# Editing a minibinder against L-2,4-diaminobutyric acid acetyltransferase

The target, L-2,4-diaminobutyric acid acetyltransferase from Methanobacteriales: MVIGVMVRNAREEDFLAIAELAHECPPMVTERNSIYHIFTRFFSTTSFIAEDGDEIVGFLLGFISQDNPSEAYIHLLCVSPSLRGTGIAGRLLERFAGTVKGMGAREIYLITKPSNDRAIRFYLKNGFKPVEKGKTVEYGPVMAVADYNGPGEDMVVFRKSIPGGKTF

The starting design, an 86-residue minibinder: SPGLTPAEQLEILYPQAEVAHEELAKRAQQVEDLLEYGDDGSEESDQKLKQAADALADANRAVWRVELAINQVKNADADDDDAANQ

The predicted pose of the binder on its target:
């Protein structure tokens, strides 16, 4: 655990700092500012910030599906390059998973580009597994869902069951 | 010891990435041209567009595969605690 780094819920006033840090996380896409505003205003309960003093050094933006409330989704997860490899991404994920479990979620989903080897290794290490439903395309150690974001835009779709109670 | 150093691997991969990106641009242009000038509503023009779209998809996959290979070489010593997605 990095001493002095604290994890908290996102707040609406964080949205510009989040937008700025997102530029440092290629190949993760960046969004229009209105998207960061939406997450910090309307999904603050399931969205989190890592800060080192006054500086935002990581974030996780996520939600629980309105249409399928047992499913949670991670939209973006980013840690400042200067603090990568220090466990901050894992802390953000653990906070998200604990929160959405308490809200009734049983599964966590996300997508990532097949070229994003850092994210792929991170999610595999954290117990996520690629979804192999429908047509798939192989990218090294993982299978991507073909054409997920459009023709030839295959995406690795990760799913993890949230550890829960016994089956009876 | 046998095998290529990371720098030697990148010397092989970067030219492959350049070729893949050139092919992607070519296939994207071919699809754009068919949509603008080649679509006459016939079954034949629909099939040409489908074939061009399939070639574009394959070109995109080739780019992402070589980019993955490059990233794996560049990030071989990185801690798995890093994340960024979508």
């Amino acid at each position: 655990m990095v001493i002095g780094v604290m994890v908290r819920n996102a707040r609406e006033e964080d949205f510009l700092a989040i937008a700025e840090l997102a530029h440092e996380c290629p190949p993760m896409v960046t969004e229009r500012n209105s998207i960061y505003h939406i997450f910090t205003r309307f999904f603050s309960t399931t969205s989190f910030i890592a800060e080192d003093g006054d500086e935002i050094v990581g974030f996780l933006l996520g939600f629980i599906s309105q249409d399928n409330p047992s499913e949670a989704y991670i939209h973006l997860l980013c840690v400042s390059p200067s603090l990568r490899g220090t466990g901050i991404a894992g802390r953000l994920l653990e906070r998200f998973a604990g929160t959405v479990k308490g809200m009734g979620a049983r599964e966590i989903y996300l997508i990532t580009k097949p070229s994003n080897d850092r994210a792929i290794r991170f999610y595999l290490k954290n117990g996520f597994k690629p979804v192999e439903k429908g047509k798939t395309v192989e990218y090294g150690p993982v299978m991507a869902v073909a054409d997920y974001n459009g023709p030839g835009e295959d995406m690795v779709v990760f799913r993890k069951s949230i550890p829960g109670g016994k089956t009876f | 010891s046998p095998g290529l150093t990371p720098a030697e691997q990148l010397e092989i991969l970067y030219p492959q990435a350049e070729v893949a990106h050139e092919e992607l641009a070519k296939r994207a242009q071919q699809v754009e041209d068919l949509l603008e000038y080649g679509d006459d509503g016939s079954e034949e023009s629909d099939q040409k567009l489908k074939q061009a779209a399939d070639a574009l998809a394959d070109a995109n996959r080739a780019v992402w595969r070589v980019e993955l290979a490059i990233n794996q070489v560049k990030n071989a010593d990185a801690d798995d605690d890093d994340a960024a997605n979508q």

The binder's second helix lies across target residues 114–118, the strand at 137–139 and the loop around D154. Its acidic tail passes target R118, R121 and K125 and ends near target L77.

All structures and binding changes here come from computer predictions, not laboratory measurements. Each step edits the best design so far, and edits carry forward only when predicted binding improves.

## 1. N71Y

What happens when N71Y puts an aromatic ring late in the binder's second helix?

Computed binding goes down sharply. Binder N71 hydrogen-bonds to the backbone of target S115, whereas the tyrosine variant cannot be placed reliably on the target. The bulky ring may not fit where a short amide reaches the backbone.

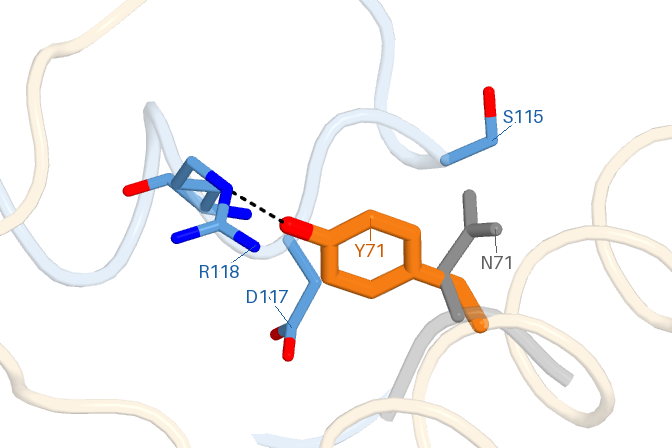
N71Y is shown with the old side chain in gray, the new one in orange, and target S115, D117 and R118 in blue. The close-ups each come from a single predicted structure, whose polar contacts are dashed; some don't hold up in repeat predictions, and the text doesn't count them.

## 2. D79H

How does the design respond to D79H, which removes a negative charge from its tail?

Predicted binding is greatly reduced. Binder D79 rests against target G85, and with histidine no dependable binding arrangement emerges. That modest original contact does not explain so large a loss.

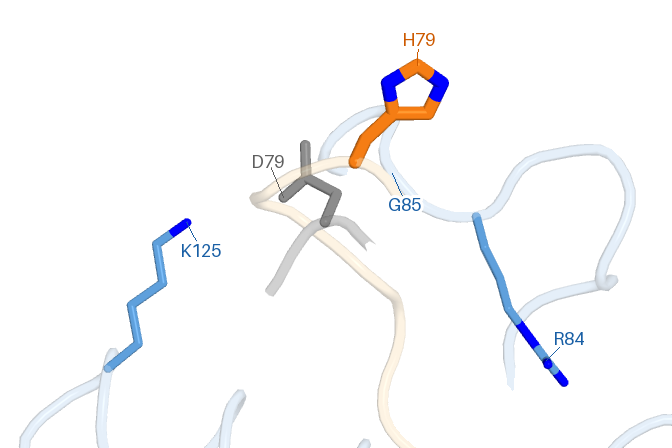
D79H is shown with target R84, G85 and K125.

## 3. N85E

What does N85E, an added acid near the binder's tip, do?

Predicted binding is essentially unchanged, so the starting design stays. Binder N85 hydrogen-bonds to target Y123 and the backbone of L77, while glutamate only grazes the target around M28, L77 and N116. Those bonds appear dispensable, although small shifts elsewhere could compensate.

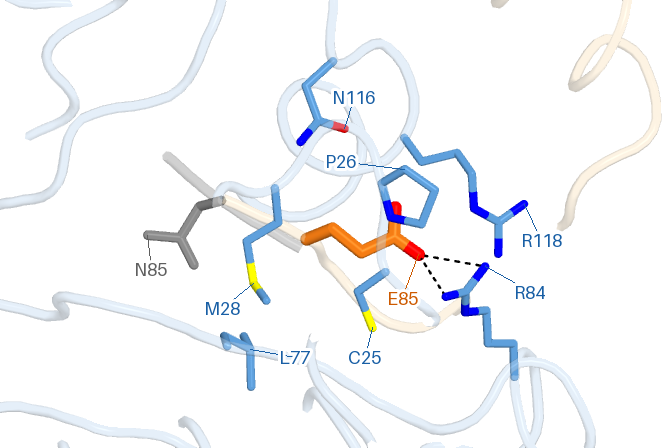
N85E is shown among target residues including C25, M28, L77 and N116.

## 4. A53I

What follows when A53I enlarges a side chain in the second helix?

Computed binding goes up, and the edit is carried forward. Binder A53 has no consistent partner, but isoleucine reaches target P151. Binder A57 also settles against that proline and binder R61 against target G152, while contacts from binder L68 to target D117 and binder N75 to target R118 weaken. Covering the nonpolar proline ring with a larger hydrophobic group probably accounts for the gain.

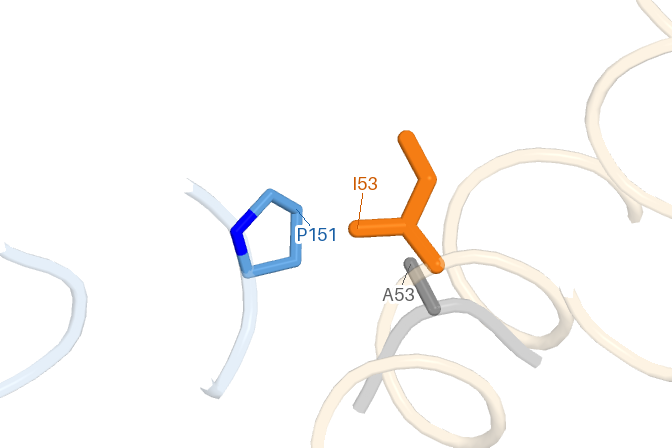
A53I is shown beside target P151.

## 5. R61K+N71E

How do the two second-helix edits R61K+N71E fare together?

Predicted binding is reduced by a wide margin. Binder R61 forms salt bridges with target D147 and D154 and lies against V137 and G152. Lysine, lacking arginine's broad, flat charged group, keeps only the D154 bridge. Meanwhile, binder E71 loses the hydrogen bond to the target S115 backbone and merely brushes S115 and the acidic D117. Either edit, or both, could be responsible.

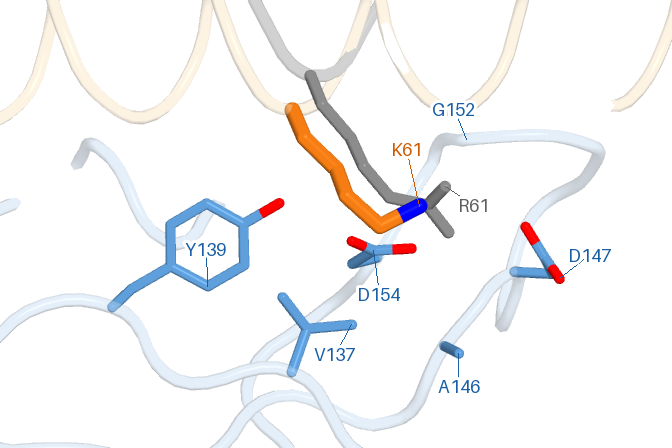
R61K is shown with target residues including V137, D147, G152 and D154.

## 6. E67P+N71S

What is the effect of E67P+N71S, one turn apart in the same helix?

Computed binding drops steeply. Beforehand, binder E67 scarcely reaches target S115 and binder N71 bonds to its backbone; afterward, the complex is too uncertain to assign contacts. Proline may disrupt the helix, and serine may be too short to keep the bond, but the two effects cannot be separated.

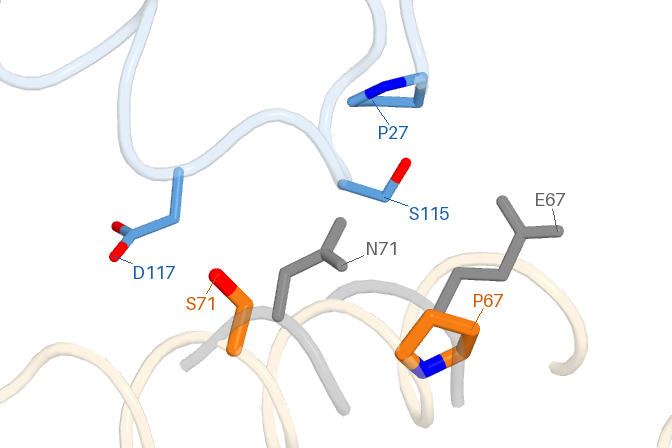
E67P+N71S is shown with target P27, S115 and D117.

## 7. P15A

What comes of P15A, in the binder's first helix?

Computed binding stays about level. Neither residue makes lasting contact with the target. Alanine generally suits a helix better than proline, but that brings no evident benefit at this interface.

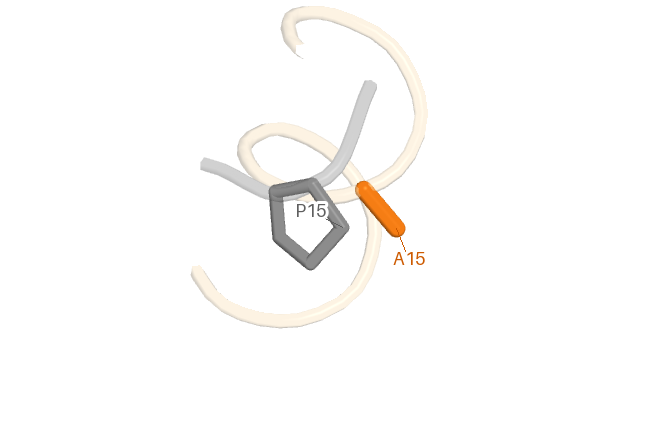
P15A is shown with no target residue close enough to draw.

## 8. I53Y

How does I53Y, from a branched side chain to an aromatic one, compare?

Predicted binding is about the same, so isoleucine stays. Both residues lie against target P151, suggesting that reaching the proline matters more than the exact shape that covers it.

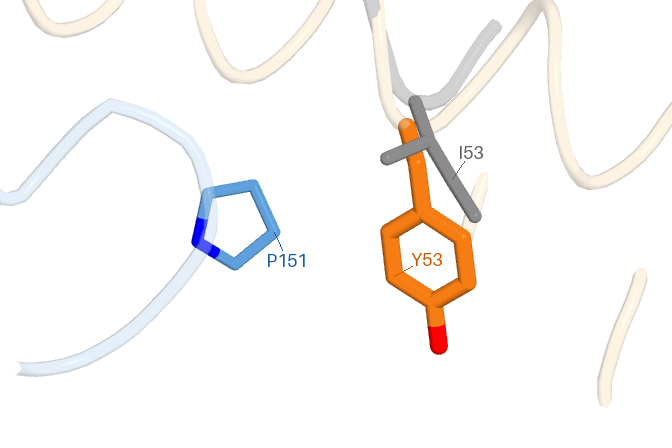
I53Y is shown beside target P151.

## 9. R65V+D79M

What happens when R65V+D79M replaces charges in the second helix and tail with nonpolar groups?

Computed binding hardly moves. Binder V65 loses arginine's hydrogen bond to the target E138 backbone but still contacts Y139. Binder M79 gives up a faint contact with target G85. Aspartate therefore seems unnecessary at 79, and charge removal alone is unlikely to explain step 2.

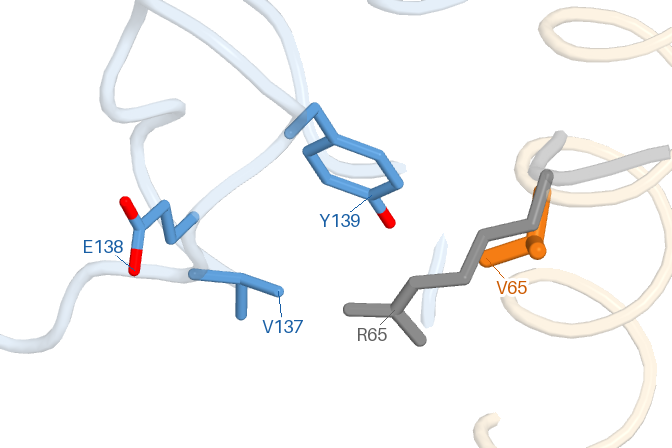
R65V is shown with target V137, E138 and Y139.

## 10. A78D

What does A78D, another acid in the tail, do?

Predicted binding is effectively unchanged. Binder A78 touches target R118, and aspartate turns that contact into a salt bridge. The attraction may be offset by the cost of drawing both charges away from water.

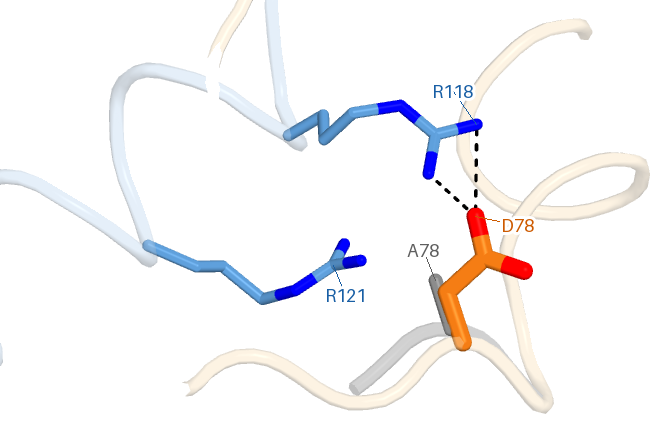
A78D is shown with target R118 and R121.

## 11. R65K

How does the second helix take R65K, which preserves the positive charge?

Computed binding holds roughly steady. Like valine, lysine keeps the contact with target Y139 and loses the bond to the E138 backbone. This again suggests that the bond contributes little.

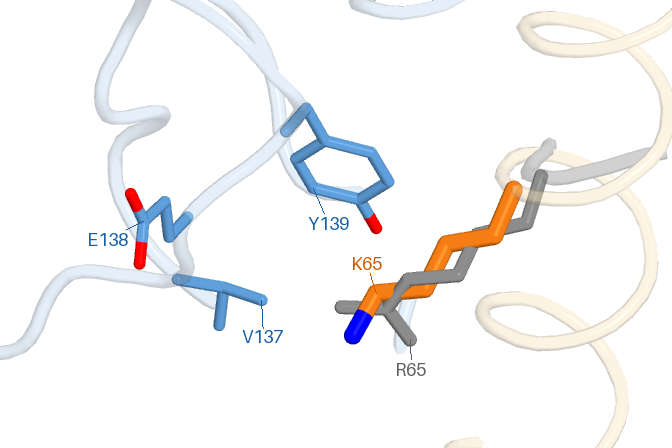
R65K is shown with target V137, E138 and Y139.

## 12. D82Y

What results from D82Y, which trades a tail acid for an aromatic ring?

Predicted binding is much as before. Binder D82 contacts target R84 and hydrogen-bonds to the G85 backbone, whereas tyrosine leans on target R84 and R118. Ring packing against the arginines may roughly replace what is lost.

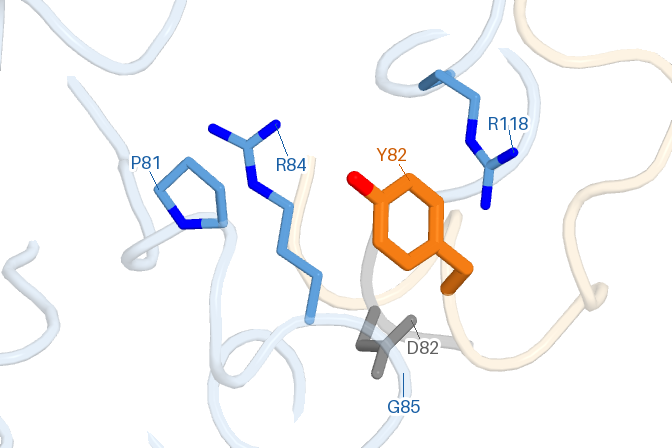
D82Y is shown with target P81, R84, G85 and R118, with the old binder laid onto the new pose.

## 13. N85H+Q86I

What happens when N85H+Q86I changes both residues at the binder's tip?

Computed binding shows no clear change. In the best design so far, binder N85 sits differently than at the start, bonding to the target backbone at C25 and P26. Histidine instead bonds to target L77 and Y123 and nestles against I74, L76 and L110. Binder I86 keeps contact with target L76 but loses glutamine's bonds to the I74 and H75 backbone. Gains and losses may cancel in an adaptable tail.

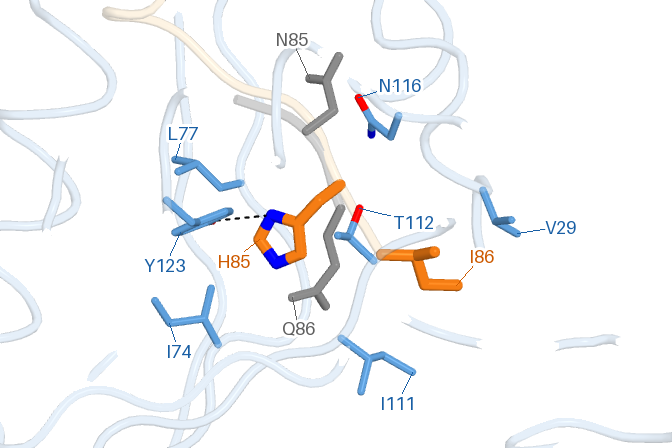
N85H+Q86I is shown among target residues including I74, L77, I111 and Y123.

## 14. R65K+A84V

How does R65K+A84V, pairing a helix edit with a tail edit, turn out?

Predicted binding is practically unchanged. Binder K65 behaves as in step 11. Binder A84 lies against target F122, while valine meets target C25 and M28 and bonds through its backbone to N116. The tail seems to exchange one set of contacts for a comparable one.

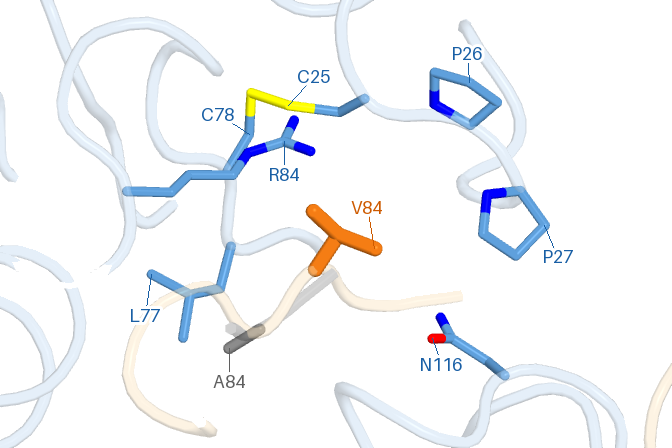
A84V is shown among target residues including C25, L77 and N116.

## 15. A28K+W64Q

What does A28K+W64Q, with one edit in each helix, do?

Predicted binding is improved, and both edits are kept. Binder W64 rests on target P114, whereas glutamine hydrogen-bonds to both the backbone and side chain of target S115 and contacts Y139. Binder N60 also shifts its hydrogen bond from the backbone of target G152 to that of P151.

Binder position 28 has no stable target contact before or after. An amide matching the polar serine is thus the likelier explanation, although neither edit is tested alone.

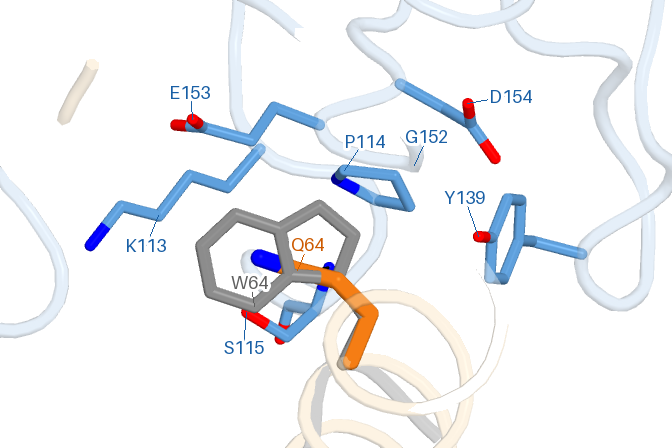
W64Q is shown among target residues including P114, S115 and Y139.

## What this target wants from a binder

The best design overall carries A28K+A53I+W64Q, and its predicted binding is greatly improved over the start.

Its sequence: SPGLTPAEQLEILYPQAEVAHEELAKRKQQVEDLLEYGDDGSEESDQKLKQAIDALADANRAVQRVELAINQVKNADADDDDAANQ

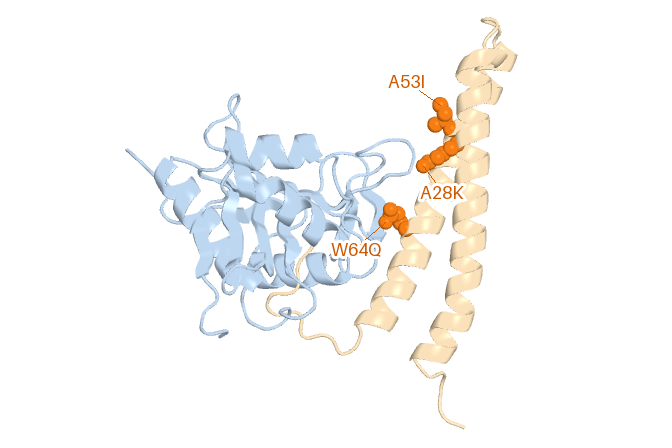
The final complex is shown with the target in pale blue, the binder in pale orange and the side chains that differ from the start as orange spheres.

The predictions favor an interface carried by the binder's second helix. Position 53 suits a side chain large enough to cover target P151, such as isoleucine or tyrosine. Amides at binder positions 64 and 71 supply hydrogen bonds to target S115, though the evidence for Q64 comes paired with K28. Binder R61 bridges target D147 and D154 and seems worth keeping, although it is never edited alone.

Binder position 65 reaches target Y139 with arginine, lysine or valine, and most tail edits rearrange contacts without improving computed binding. The predictions argue against histidine at 79, probably against proline within the second helix, and against replacing N71, since every variant lacking it fares far worse.